# A nanobody against a halobacterial blue copper protein

The starting design is a nanobody that sits against several loops and a short helical stretch of its target, a blue (type 1) copper domain-containing protein from Halobacteria. All structures and binding effects here are computed, and none has been measured in a laboratory.

Target sequence: MKGAAGFDGSVADETDAKSPTVKVGAQSEKGPYAFDPAVIRVSTGTEVTWQWTGKGSVHNVVAKGGAFSSGDPVSDASATYSHTFEESGTYLYYCDPHRSLGMKGAVVVEK

Starting nanobody: QVQLQESGGGLVQAGGSLRLSCAASGNISSIYEIGWYRQAPGKEREFVAAITIYDSTYYADSVKGRFTISRDNAKNTVYLQMNSLKPEDTAVYYCASIGNGYWGQGTQVTVSS

Predicted starting complex, target first:
Amino acid sequence: MKGAAGFDGSVADETDAKSPTVKVGAQSEKGPYAFDPAVIRVSTGTEVTWQWTGKGSVHNVVAKGGAFSSGDPVSDASATYSHTFEESGTYLYYCDPHRSLGMKGAVVVEK
Amino acid sequence: QVQLQESGGGLVQAGGSLRLSCAASGNISSIYEIGWYRQAPGKEREFVAAITIYDSTYYADSVKGRFTISRDNAKNTVYLQMNSLKPEDTAVYYCASIGNGYWGQGTQVTVSS
């Protein structure tokens, strides 16, 4: 997670959460080009929901290796995307338009 | 503070081309992404294209292949080359410093059939 916009080195522990959320387009020092929290930890079977702030032109959520994708980038503040994590592992993901600005995150899935 | 000034709008026949310019001044170091939005009468403002300081570009599906965004750092100017224009491209086009929310005044583009 080095270079991730808005990342402070901590992992948000959401293993007890039923429906954890991640903001898309959260504020960073370069502007609204962050996922917040940048790194979350969840249990297997958890549905994570990404919620757009509506800031920062367009964003999407795309997993390295293709495990999940929200599709074409969108800008609407009402946009959401959800994915259920069935298998343990660490899933890195990016916003394609803003990858070079450090807009990336991780979901750590534990049994 | 960032000031953005658009230019290059006008009337053009369908199939024609225009190039819009967006000149930036003020606190240039605060700009990480400049984009173009457009608003037709009675419609919401919509995203058209954007470019980051690292030259990453993105386009709305409706303009992909027809529009090209670019920038000239020496002039602090971002361009939108609009080719194969259609009547549905008719709108006021706004330049924005997206990360900090500054907007230009807009330039009218009218595409006649």

Numbering is sequential along each chain, with no antibody scheme. In CDR1, binder Y32 rests on target K30, while binder E33 hydrogen-bonds to target Y33, S57 and H98. CDR2 reaches the target's helical S100 and L101 and nearby loops, and CDR3 lies along target Y33, G56 and S57. In the framework, binder F47 meets target S57 and V58, and binder D61 sits near the like-charged target D72.

Every replacement is in the binder, and each variant is compared with the working design, the best so far.

## CDR1 and the surrounding contacts

Y32→R/Y58→W is predicted to weaken binding sharply. The original tyrosines lie against target K30 and, from CDR2, target V58, P73 and P97, but the variant has no reliable pose. Arginine may be repelled by the lysine, or tryptophan may be too bulky; the pair cannot separate these possibilities.

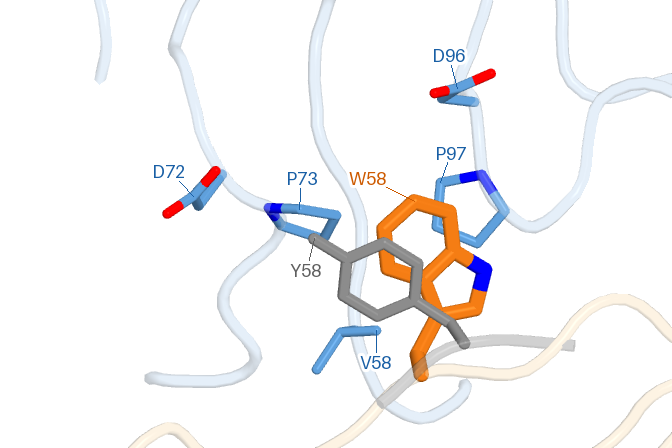
Y58→W near target V58, P73 and P97, with the old side chain gray, the new one orange and target residues blue. Dashes in these pictures mark polar contacts in a single prediction; some don't hold up in repeat predictions, and the text doesn't count them.

E33→Q is also predicted to weaken binding greatly. Its three hydrogen-bond partners, target Y33, S57 and H98, give way to an uncertain pose. Glutamine is nearly the same size as glutamate but swaps a charged acceptor oxygen for a donor group, which suggests that this site needs the carboxylate.

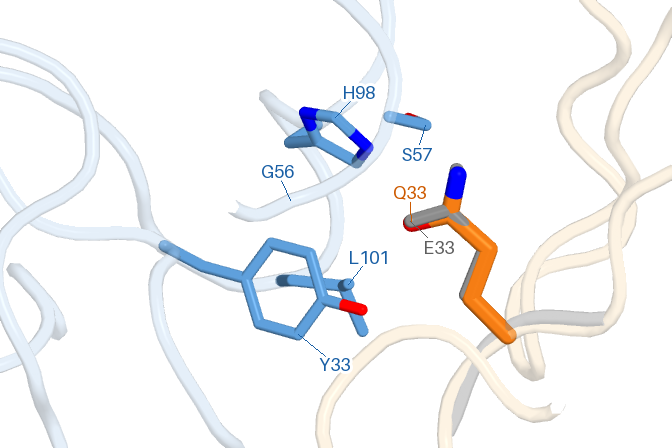
E33→Q overlaid on the earlier pose, near target Y33, S57 and H98.

With A50→R in CDR2, predicted binding becomes much weaker. Alanine only grazes target S57, and the arginine variant cannot be placed with confidence. There is probably too little room for a long, charged side chain.

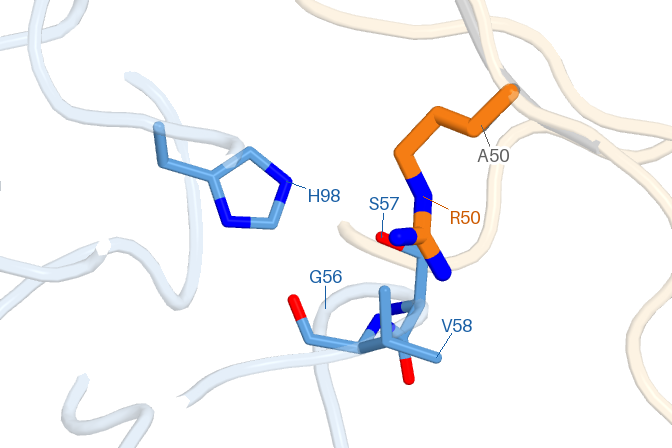
A50→R overlaid on the earlier pose, near target G56, S57 and V58.

Y32→T is predicted to weaken binding substantially. The ring that rests on target K30 is gone, and no dependable pose emerges. A small polar side chain may be a poor substitute for its nonpolar surface.

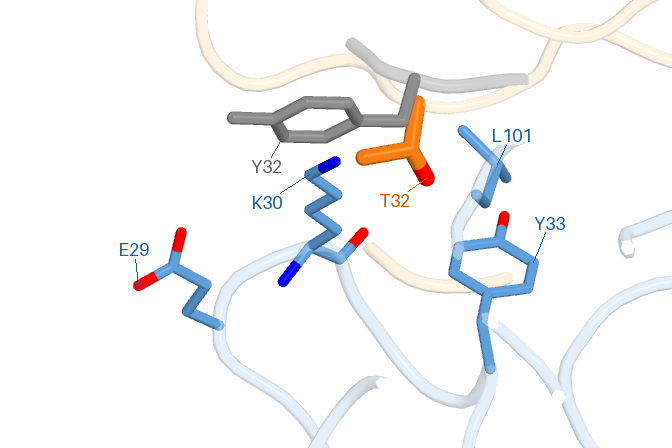
Y32→T overlaid on the earlier pose, near target K30, Y33 and L101.

Y58→M/G99→D brings another large predicted weakening. It alters both the ring against target V58, P73 and P97 and the CDR3 glycine whose backbone hydrogen-bonds to target Y33. With no trustworthy pose, either replacement could be responsible.

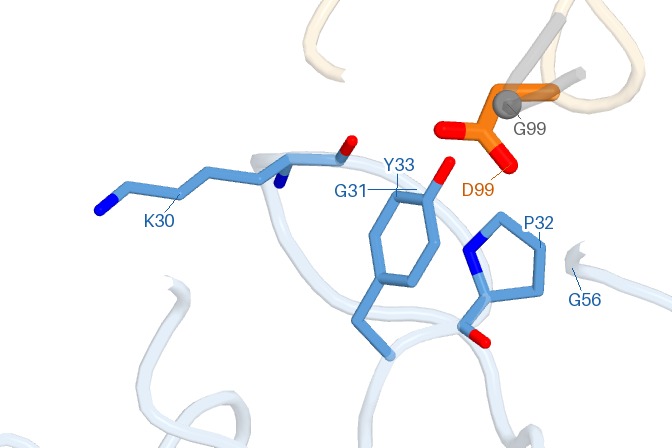
G99→D overlaid on the earlier pose, near target G31, P32 and Y33.

## CDR2 and CDR3 along the target loops

S56→T is predicted to leave binding about the same. Serine's hydrogen bond to target S100 becomes a glancing contact with target P97 and S100, while binder Y32 picks up target L101. The hydrogen bond appears dispensable, or its loss is offset.

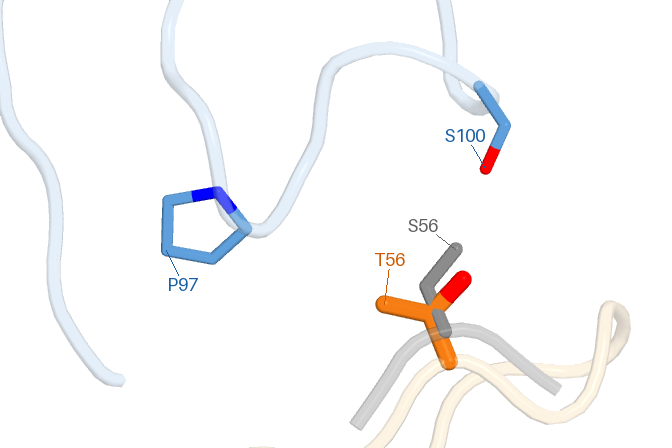
S56→T beside target P97 and S100.

I98→E is predicted to strengthen binding. Isoleucine simply lies against target G56 and S57, whereas glutamate hydrogen-bonds to their backbone. Exposed backbone NH groups are good partners for a carboxylate, which may explain the gain. Binder Y32 also gains contact with target L101, and binder G99 loses its bond to target Y33. E98 joins the working design.

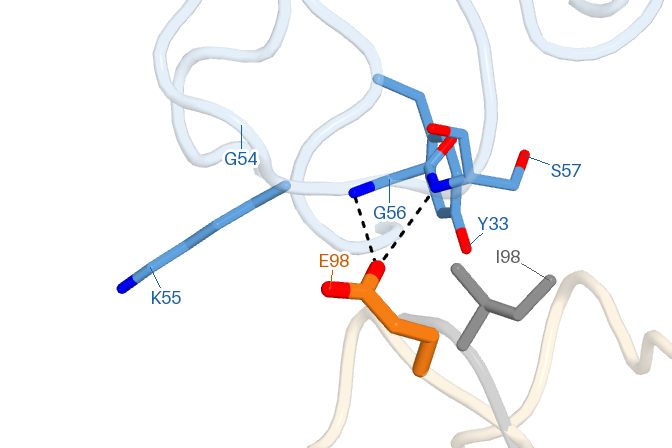
I98→E beside target K55, G56 and S57.

Y58→T is predicted to strengthen binding further and is carried forward too. Threonine keeps the contacts with target V58 and P97 and gives up target P73. The large ring is evidently unnecessary, though the contacts do not explain why threonine does better.

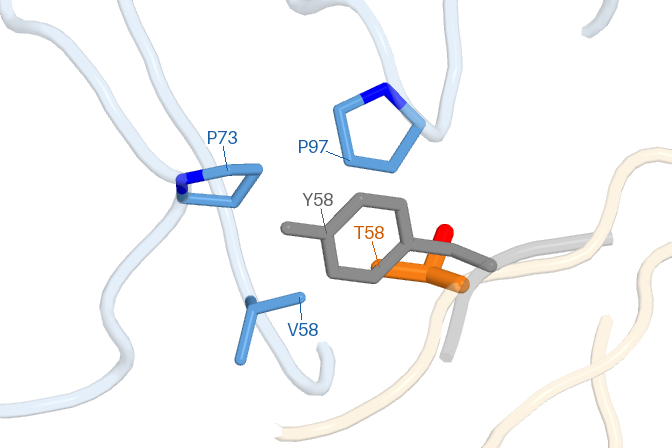
Y58→T beside target V58, P73 and P97.

For G99→K, the prediction is much weaker binding. Glycine now just brushes target P32 and Y33, and the lysine variant finds no convincing pose. A glycine with few contacts can still matter, by leaving space or allowing a backbone shape that other residues resist.

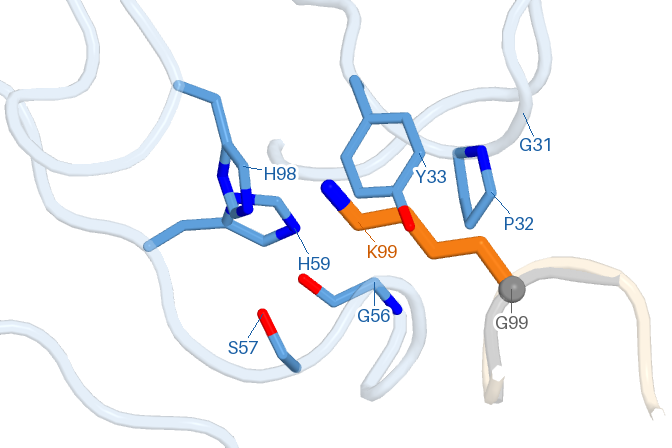
G99→K overlaid on the earlier pose, near target P32, Y33 and G56.

G99→Y is likewise predicted to weaken binding severely. An aromatic ring might be expected to suit target P32 and Y33, yet the pose is again unresolved. Two chemically different side chains faring so poorly points to space or backbone geometry as the constraint.

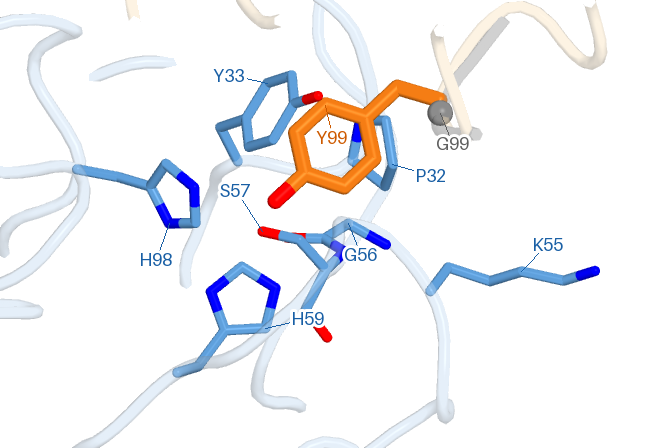
G99→Y overlaid on the earlier pose, near target P32, Y33 and S57.

S56→V makes no appreciable difference to predicted binding. Valine trades the hydrogen bond to target S100 for packing against target P97, and binder T52 loses contact with target L101. As with threonine, the position seems tolerant, and serine stays.

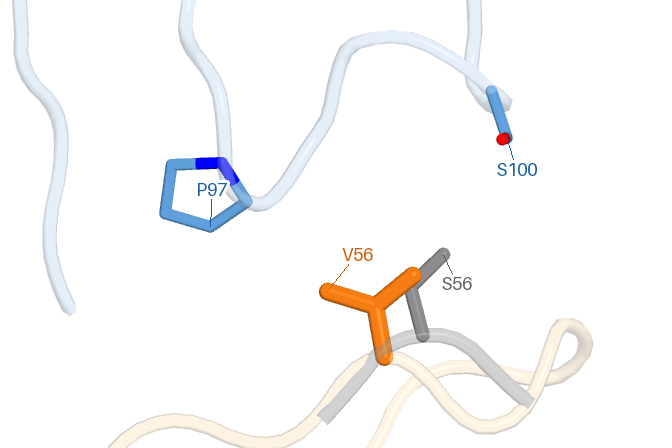
S56→V beside target P97 and S100.

I53→L/E98→S is predicted to weaken binding heavily. In CDR2, I53 has only a marginal contact with target L101, while E98 bonds to the backbone of target G56 and S57. The variant has no reliable pose. Serine may be too short to reach that backbone, but leucine's share of the effect is unknown.

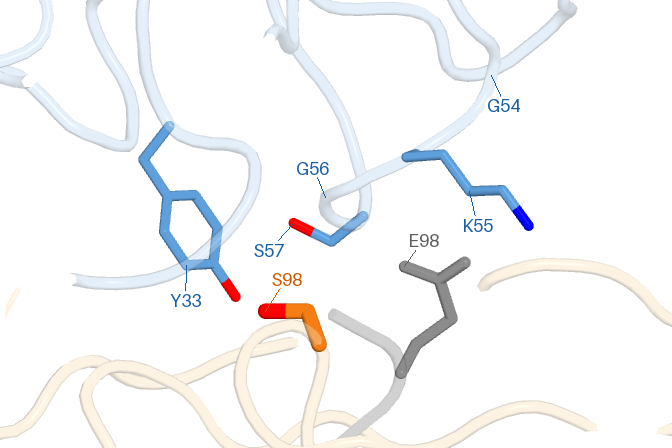
E98→S overlaid on the earlier pose, near target K55, G56 and S57.

E98→G alone is predicted to weaken binding by a wide margin. Glycine makes only faint contact with target P32, Y33 and G56, and the hydrogen bonds disappear. This supports the idea that the glutamate side chain anchors CDR3, although added loop flexibility could also hurt.

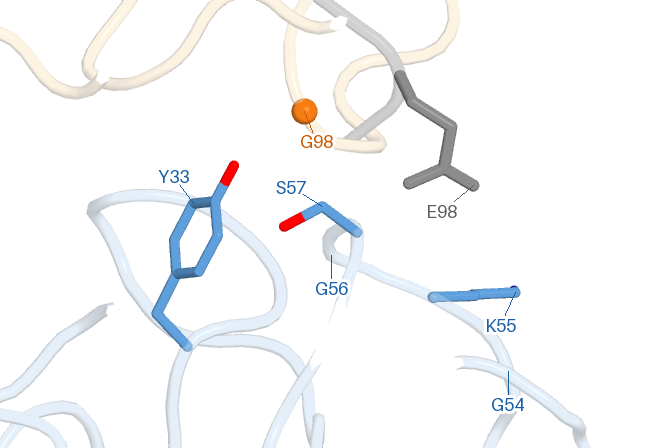
E98→G beside target Y33, G56 and S57.

## The rim and center of the site

Y32→V/S56→Y is predicted to strengthen binding. At position 32, tyrosine's contacts with target K30 and L101 become valine's with target Y33 and L101. At 56, the bond to target S100 is exchanged for packing against target D96 and P97. Binder T52 loses target L101, and binder T58 loses target P97.

Valine resembles threonine in shape but is wholly nonpolar, which may suit its new neighbors, and aromatic rings often stack well on proline. Neither replacement is tested alone, so the credit is shared. Both enter the working design.

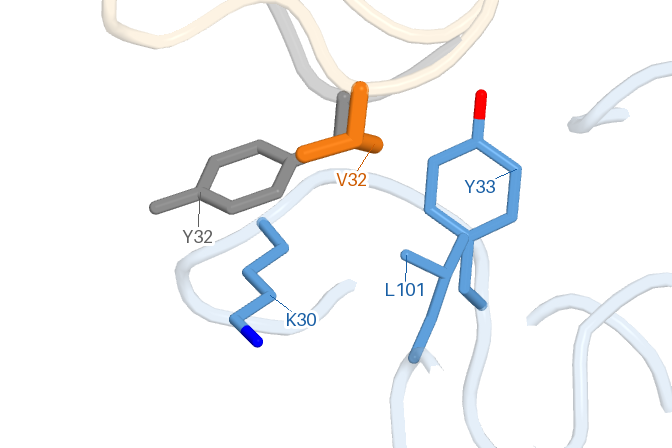
Y32→V beside target K30, Y33 and L101.

E98→Y is predicted to weaken binding. In the working design, glutamate now lies against target K55 and hydrogen-bonds to the backbone of target G56. Tyrosine instead lies along target K30, G31, P32 and Y33. That broader contact apparently cannot make up for a hydrogen bond and a negative charge beside a lysine.

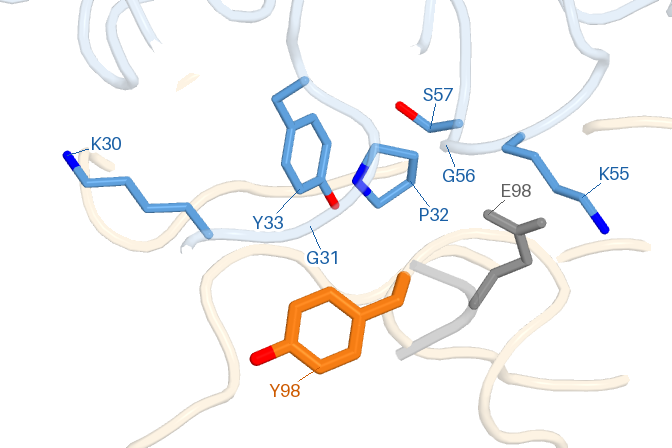
E98→Y among target K30, P32, Y33, K55 and G56.

Y56→D/G99→S is predicted to weaken binding drastically. The ring against target D96 and P97 is removed, the glycine skimming target Q27, G31, P32 and Y33 gains a side chain, and the pose becomes uncertain. Aspartate could repel target D96, or even serine may be too much at 99.

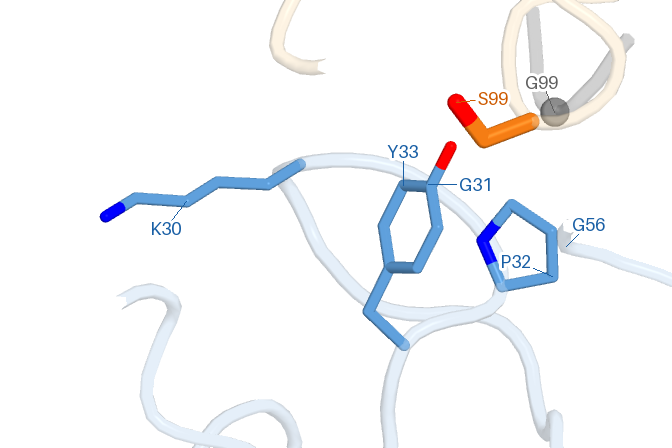
G99→S overlaid on the earlier pose, near target G31, P32 and Y33.

With E33→T, a steep weakening of binding is predicted. No credible pose replaces the one in which glutamate bonds to target Y33, S57 and H98. Threonine lacks both the reach and the charge, consistent with the glutamine result.

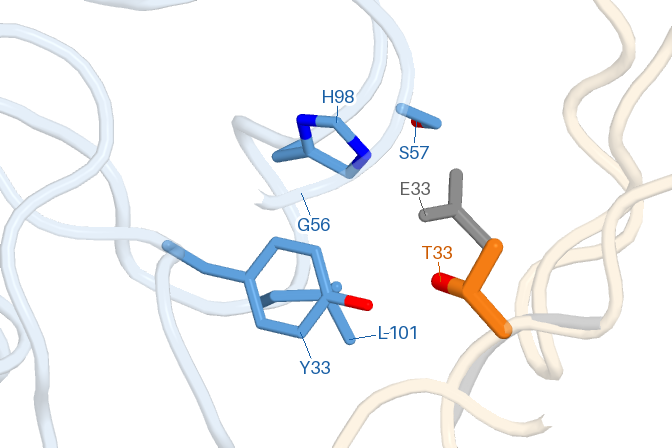
E33→T overlaid on the earlier pose, near target Y33, S57 and H98.

## What the target wants

The best design carries Y32→V/S56→Y/Y58→T/I98→E. It is predicted to bind far more strongly than the starting design, with moderate confidence in the modelled interface.

Final nanobody: QVQLQESGGGLVQAGGSLRLSCAASGNISSIVEIGWYRQAPGKEREFVAAITIYDYTTYADSVKGRFTISRDNAKNTVYLQMNSLKPEDTAVYYCASEGNGYWGQGTQVTVSS

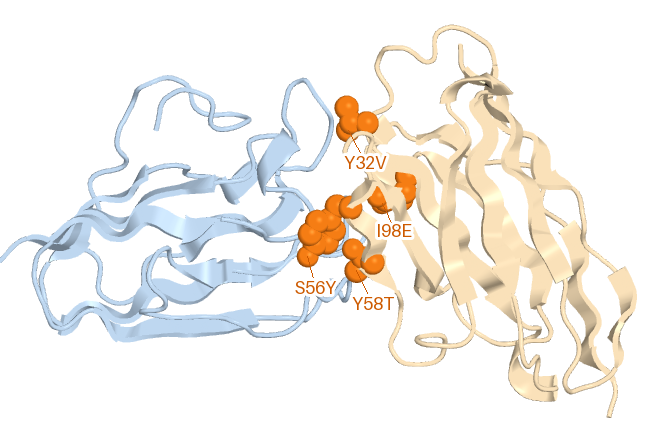
The whole final complex, with the target pale blue, the binder pale orange and side chains that differ from the start as orange spheres.

The predictions favor two binder glutamates: E33 to bond with target Y33, S57 and H98, and E98 to meet the target backbone at G56, beside K55. Around them, they favor binder V32 against target Y33 and L101, paired with binder Y56 against target D96 and P97, and a compact threonine at 58 against target V58. Binder F47 and Y54 also pack against the target but are never varied, and the like-charge pairing of binder D61 with target D72 remains untested.

The predictions argue against replacing either glutamate, putting threonine at binder position 32, or crowding position 50 with arginine. Position 99 is best left as glycine, since every variant with a side chain there is predicted to bind much more weakly.